The target was the putative addiction module antidote protein from Gammaproteobacteria.

Target sequence: MARNVRATHNEHLRDPEIAAEYLSEALQDGEAAVILMALRNIAEAQEDGISGLAQRSELGRESMYKMLSAAGNPKLSSFTKVIRGLGLKLKVESDFEHRPAI

Starting nanobody (VHH), numbered sequentially along the chain: EVQLLESGGGEVQPGGSLRLSCAASGFTISDEIMSWYRQAPGKQREWVSTILRMGLTFYAESVKGRFTISRDNAKNTLYLQMSSLRAEDTAVYYCAKTLTGPGDTSRSSGSLYYWGQGTLVTVKP

All structures and binding outcomes below were computed from models, not measured.

With I33→G, the binder was expected to bind less tightly than the starting design, which served as the first baseline. I33, in CDR1, had rested against the target's Q28 and D29, and with glycine there the binder could not be placed reliably. Removing the side chain probably left a gap over these residues. I33 was kept.

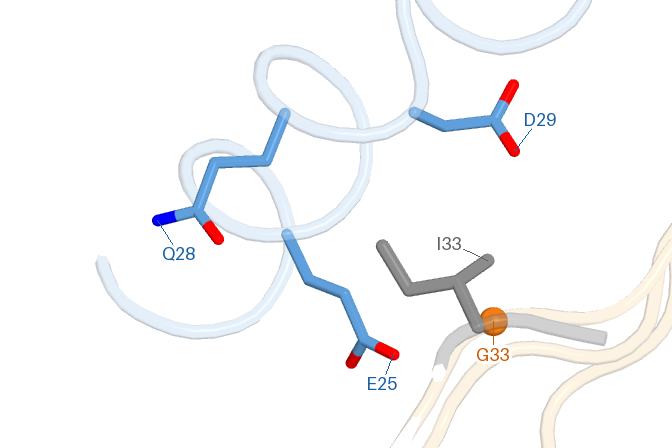
I33→G near the target's E25, Q28 and D29, with the old side chain in gray, the new in orange and target residues in blue. Only one of the repeated predictions is pictured each time, with dashes for its possible hydrogen bonds; some don't hold up in repeat predictions, and the text doesn't count them.

T100→L in the binder's CDR3: predicted to be a poorer binder than the baseline. T100 had made a backbone hydrogen bond to the target's H98, and the leucine design had no dependable pose. Leucine offers the same backbone groups, so that contact alone did not explain the result. Threonine stayed.

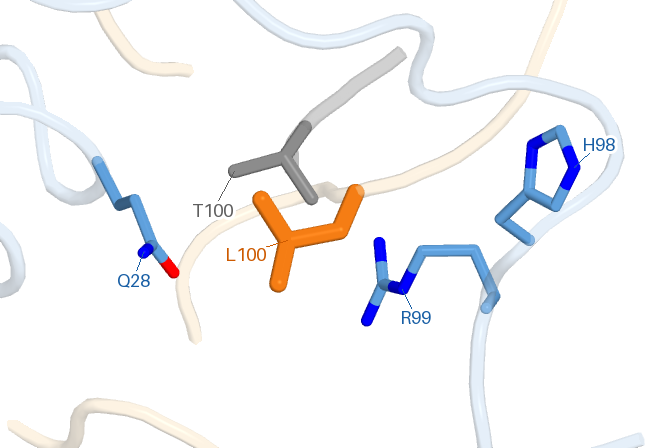
T100→L beside the target's Q28, H98 and R99.

As far as binding the target went, Y113→K was predicted to be highly beneficial. The CDR3 tyrosine had made no consistent contact, whereas lysine formed a salt bridge with the target's D29 and a hydrogen bond to its backbone. The binder's R53 also gained a salt bridge with target E25, although I33 lost its packing against target Q28, and M54 against target E25. Placing a positive charge at this acidic stretch was the likely source of the gain. This design became the baseline.

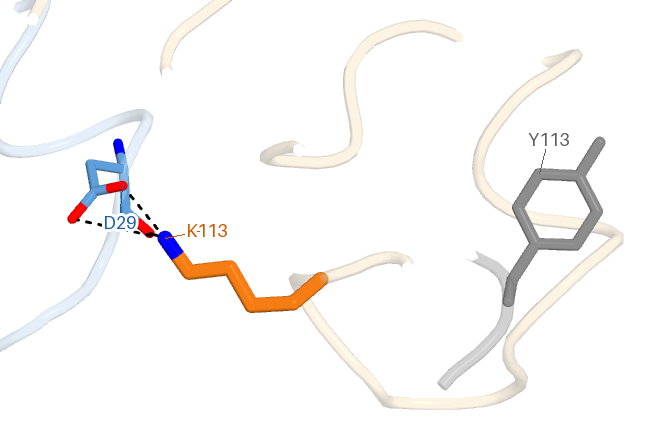
Y113→K and the target's D29, with the old binder laid onto the new pose.

When T98→H was applied to the binder, predicted binding went down. T98, in CDR3, had lain against the target's D29 and hydrogen-bonded to it. Histidine instead leaned on target Q28 and bonded to its backbone, while the binder's I33 regained contact with that same glutamine. The larger ring may have fitted poorly beside D29. The change was dropped.

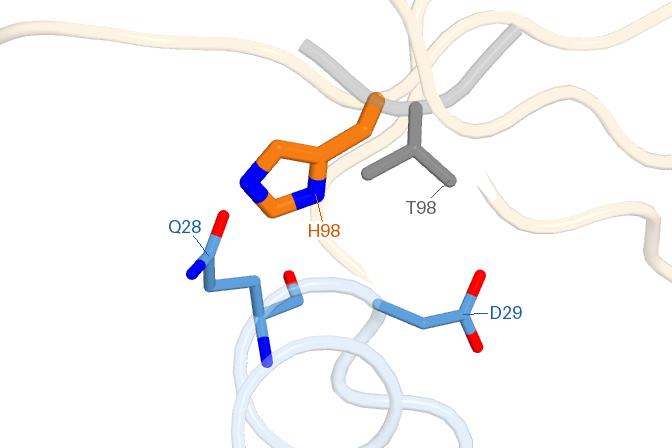
T98→H with the target's Q28 and D29.

R53→N/M54→R, by the prediction, might render the binder far less potent at binding the target than the baseline. In CDR2, R53 had held target E25 through packing, a salt bridge and a backbone hydrogen bond, and had also bonded to target Q28. M54 had sat against target Y22. The new design found no reliable placement. Losing the charge at 53 or adding one at the nonpolar contact at 54 could each have hurt, but the two effects were not separable. Neither change was kept.

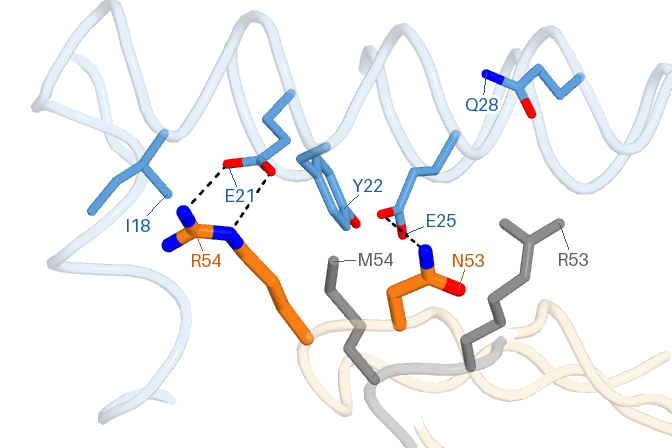
R53→N/M54→R among the target's I18, E21, Y22, E25 and Q28.

T98→V/G101→L — predicted call: better. In CDR3, valine gave up threonine's hydrogen bond to target D29 and only brushed the target's Q28 and D29. Position 101 traded a glancing contact with target D95 for equally light ones with target E97 and R99. Elsewhere, the binder's S35 gained a hydrogen bond to target D29, and its I33 and M54 again met target Q28 and E25, respectively. Binder T50 left target V34, and R53 lost its salt bridge. The benefit may have come from this wider resettling, and neither change could be credited alone. Both entered the baseline.

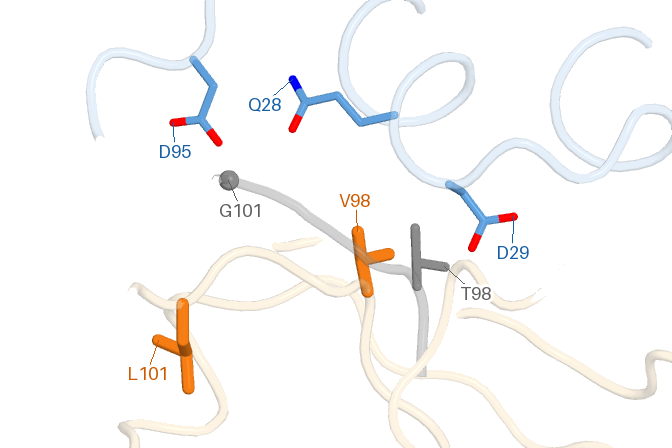
T98→V/G101→L with the target's Q28, D29 and D95.

With L52→H, the binder was expected to bind much less tightly. The CDR2 leucine had nestled against the target's Y22 and E25. Histidine contacted target E25 and A26 and hydrogen-bonded to D29, but the binder moved. Its S35 lost the bond to target D29, its Y37 the packing against target E31, and its M54 the contact with target Y22. A polar ring apparently could not replace leucine without disturbing the neighbors. L52 was retained.

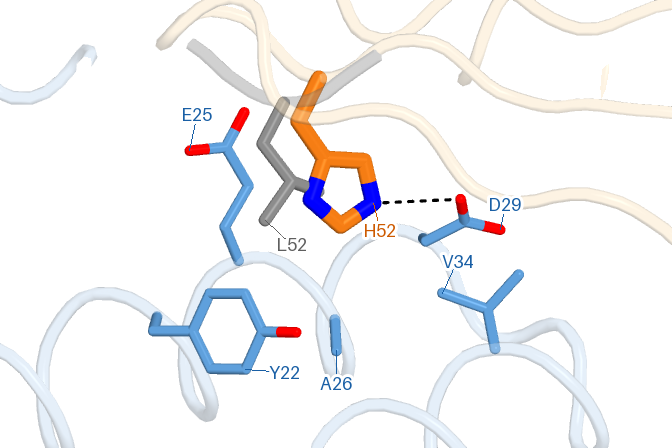
L52→H among the target's Y22, E25, A26, D29 and V34.

L56→I in the binder: predicted to be on par with the baseline. Both side chains at this CDR2 position lay against the target's Y22, and the only addition was a contact between binder T50 and target D29. Two aliphatic residues of equal size seemed to do the same job. The baseline stood.

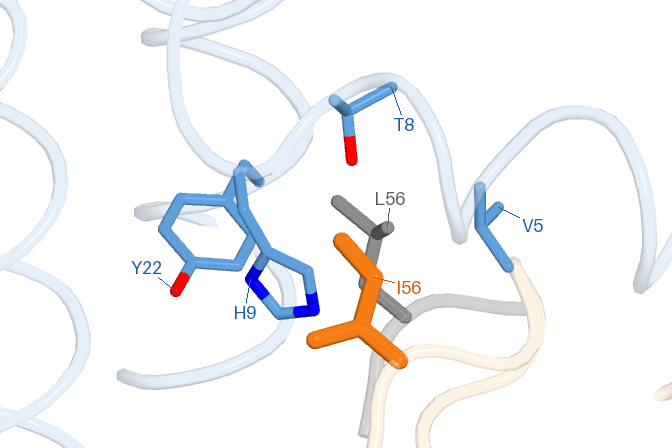
L56→I near the target's V5, T8, H9 and Y22.

For binding to the target, S35→Y/F58→S was computed to be strongly detrimental. S35, in CDR1, had hydrogen-bonded to target D29, and F58, in CDR2, had covered the target's Y22, V34, M37 and A38. No trustworthy pose emerged afterward. Tyrosine may have crowded a small polar site, serine may have left the hydrophobic patch uncovered, or both. The pair was discarded.

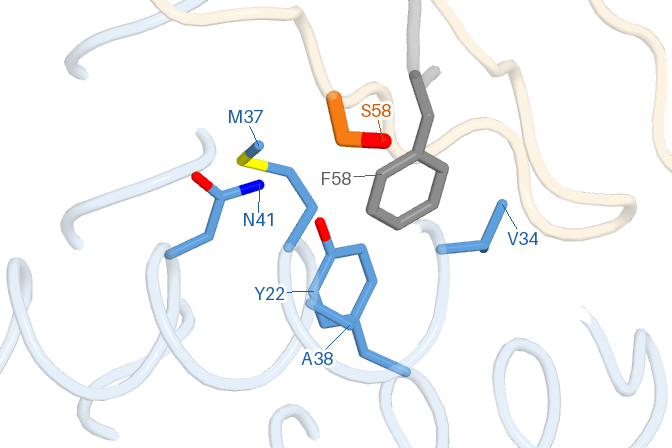
F58→S with the target's Y22, V34, M37, A38 and N41.

When S35→L/L101→F was applied, modelled binding fell sharply. Leucine at 35 could not keep serine's hydrogen bond and only grazed target D29. F101 made a backbone hydrogen bond to target D95, replacing light contacts with target E97 and R99. The binder repositioned, and its K113 exchanged the salt bridge with target D29 for a bond to that residue's backbone. Poorer pairing of the aspartate was a plausible cause, though neither change was tested alone. Neither was carried forward.

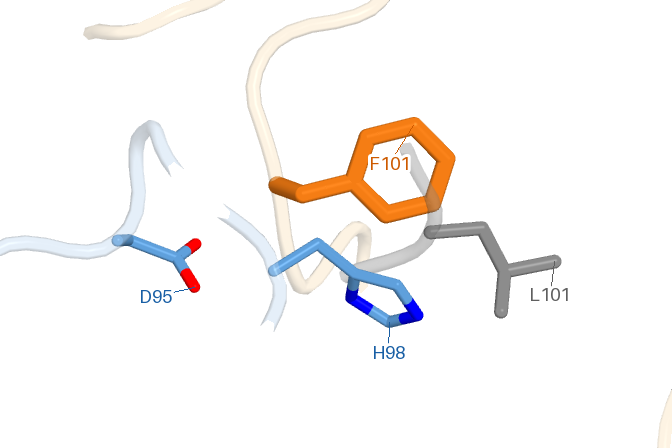
L101→F near the target's D95 and H98, with the old binder laid onto the new pose.

R107→L was predicted to leave the binder far less potent at binding than the baseline. This CDR3 arginine had had no stable partner on the target. Leucine settled against target L27, and the binding pose moved. The new nonpolar contact may have favored a poorer orientation, or the lost charge may have mattered near an acidic surface, but the contacts did not settle the cause. R107 stayed.

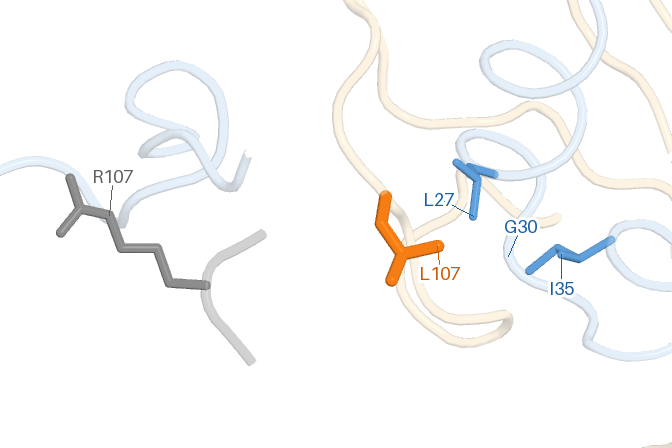
R107→L near the target's L27, G30 and I35, with the old binder laid onto the new pose.

D104→E — predicted call: no real difference. The CDR3 aspartate had made no lasting contact, and the longer glutamate only skimmed the target's H98. Keeping the same charge at the edge of the interface apparently altered little. The baseline was unchanged.

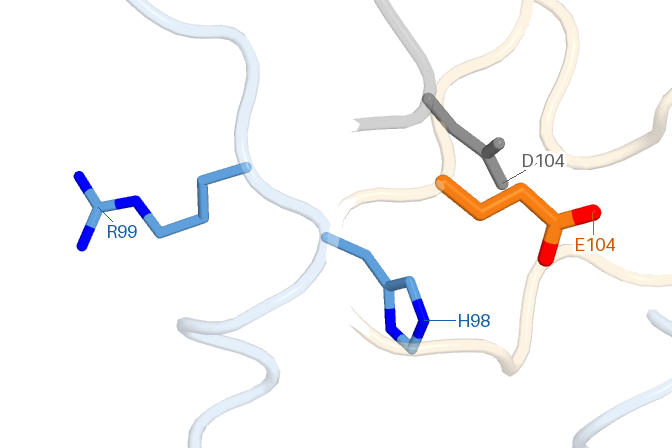
D104→E beside the target's H98 and R99.

With M54→G, the binder was expected to bind less tightly. Methionine had stretched across the target's E21, Y22 and E25 and made a backbone hydrogen bond to E25, which glycine scarcely reached. The pose changed, and although binder R53 recovered its salt bridge with target E25, this seemingly did not repay the lost packing. M54 was kept.

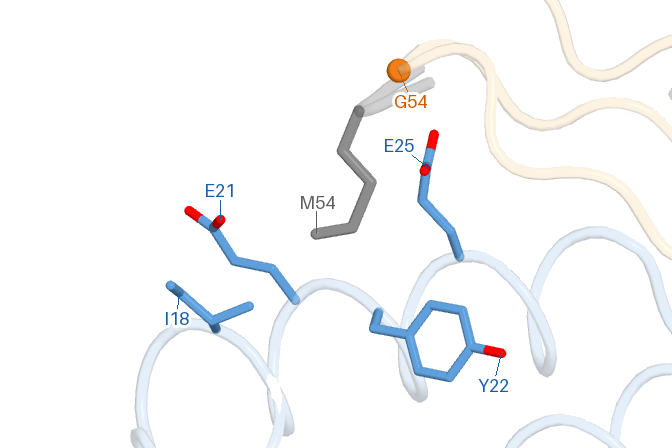
M54→G with the target's I18, E21, Y22 and E25.

I33→H in the binder: predicted to be a much poorer binder than the baseline. Isoleucine had fitted against the target's E25, Q28 and D29, while the histidine design could not be positioned with confidence. Together with the glycine result, this suggested a need for a medium-sized aliphatic side chain. Even polar target residues present carbon atoms for such a group to rest on. The change was dropped.

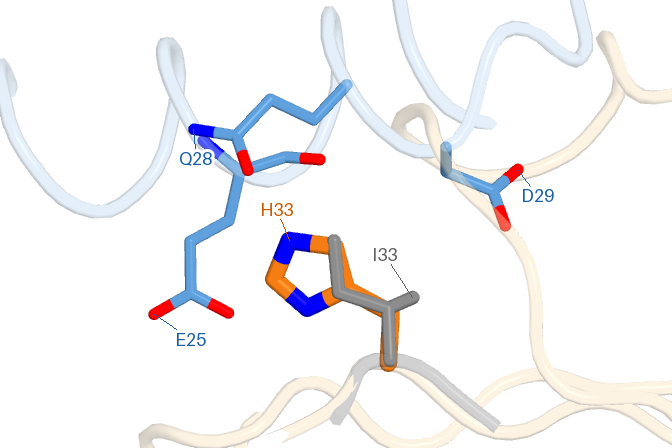
I33→H near the target's E25, Q28 and D29, with the variant laid onto the earlier design's pose.

As far as binding the target went, L56→F was predicted to be beneficial. Phenylalanine preserved leucine's contact with target Y22 and also reached target H9. Since isoleucine had made little difference here, the gain probably came from the ring's longer reach and broader face. F56 joined the baseline.

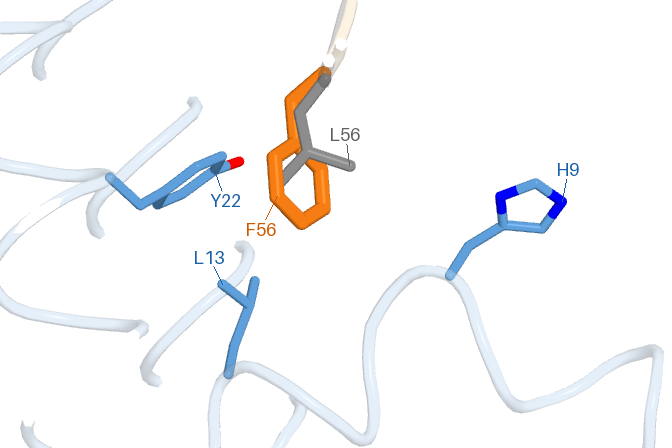
L56→F with the target's H9, L13 and Y22.

When F58→D was applied, predicted binding dropped steeply. Phenylalanine had spanned the target's Y22, V34, M37 and A38, and aspartate retained only M37. A short, charged side chain likely covered too little of this hydrophobic patch and was costly to remove from water. F58 stayed.

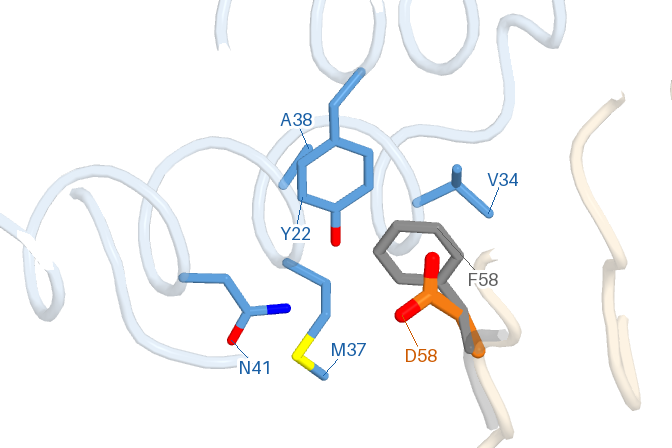
F58→D among the target's Y22, V34, M37, A38 and N41.

F58→Y/L101→G, as modelled, might render the binder less potent at binding than the baseline. Tyrosine kept the ring's contacts with the target's Y22, V34, M37 and A38 and added a hydrogen bond to Y22. Position 101 went from brushing target E97 and H98 to brushing target D95. These contacts offered no clear reason for the decline, and this design alone could not assign it to either change. Both were set aside.

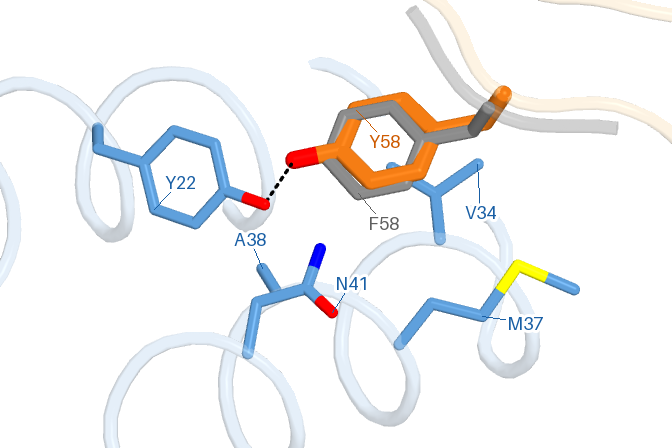
F58→Y, from the paired change, with the target's Y22, V34, M37, A38 and N41.

F58→Y alone — predicted call: worse. Tyrosine again preserved the packing and bonded to target Y22. The binder's T50 and K113 gained hydrogen bonds to target D29, the latter to its backbone, while binder M54 lost its backbone bond to target E25. The hydroxyl was thus enough to lower predicted binding without any change at 101, perhaps because it sat poorly in a largely nonpolar site. Phenylalanine was retained.

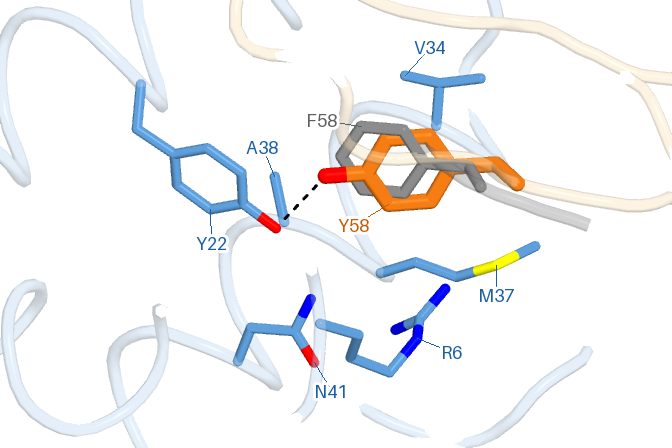
F58→Y with the target's R6, Y22, V34, M37, A38 and N41.

With M54→L, the binder was expected to bind about as tightly as the baseline. Leucine kept the contacts with target E21 and Y22 and the backbone hydrogen bond to target E25, though it no longer packed against that glutamate. Given the loss with glycine, a nonpolar side chain of about this size appeared to be what mattered. The baseline kept M54.

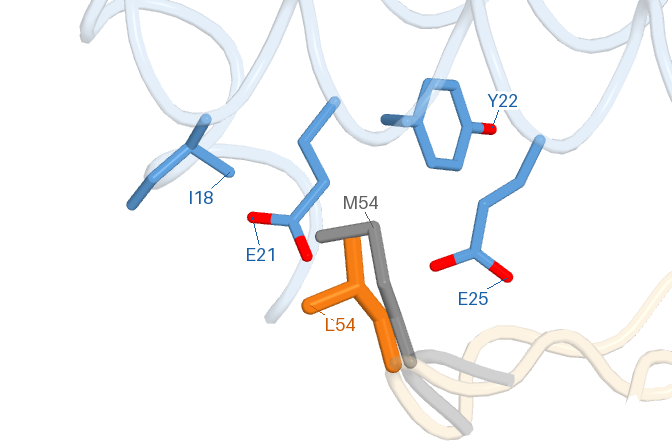
M54→L near the target's I18, E21, Y22 and E25.

The best design overall carried L56→F/T98→V/G101→L/Y113→K. It was predicted to bind far better than the start, and its interface was modelled with confidence.

Final sequence: EVQLLESGGGEVQPGGSLRLSCAASGFTISDEIMSWYRQAPGKQREWVSTILRMGFTFYAESVKGRFTISRDNAKNTLYLQMSSLRAEDTAVYYCAKVLTLPGDTSRSSGSLKYWGQGTLVTVKP

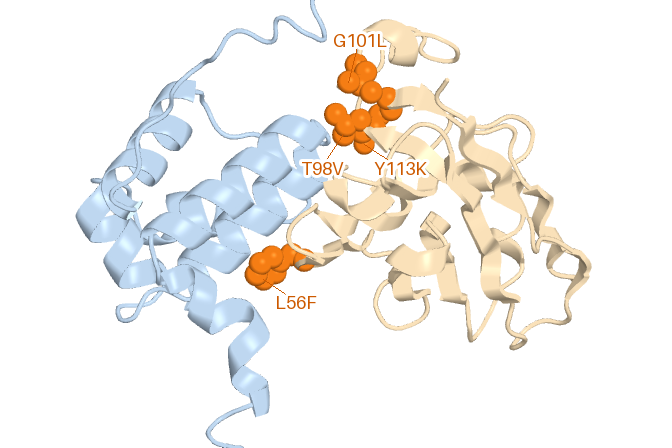
The whole final complex, with the target in pale blue, the binder in pale orange and the side chains that differ from the start as orange spheres.

Taken together, the predictions favored a binder that covered the target's nonpolar helical surface and supplied partners for the acidic residues beside it. On the nonpolar side, they favored phenylalanine at binder position 58, over target Y22, V34, M37 and A38, and another at 56, reaching target H9 and Y22. Leucine at 52, methionine or leucine at 54 and isoleucine at 33 completed the binder's packing along the target from E21 to D29. The framework's W47, against target E31, A33, V34 and M37, and its Y37, hydrogen-bonded to target E31, were also part of the interface but were never varied.

On the acidic side, the predictions favored lysine at binder position 113 for a salt bridge with target D29. The best design also had the small, polar S35 bonded to that aspartate and R53 engaging target E25 and Q28, though both binder positions were changed only in pairs. Likewise, the binder's V98 and L101 were supported only as a combination.

The predictions disfavored glycine at binder positions 33 or 54, histidine at 33, 52 or 98, and aspartate or even tyrosine at 58. Leucine in place of the binder's T100 or R107 also fared worse. An added hydrogen bond was no guarantee of better predicted binding, particularly when it brought a polar group into the packing around the target's Y22.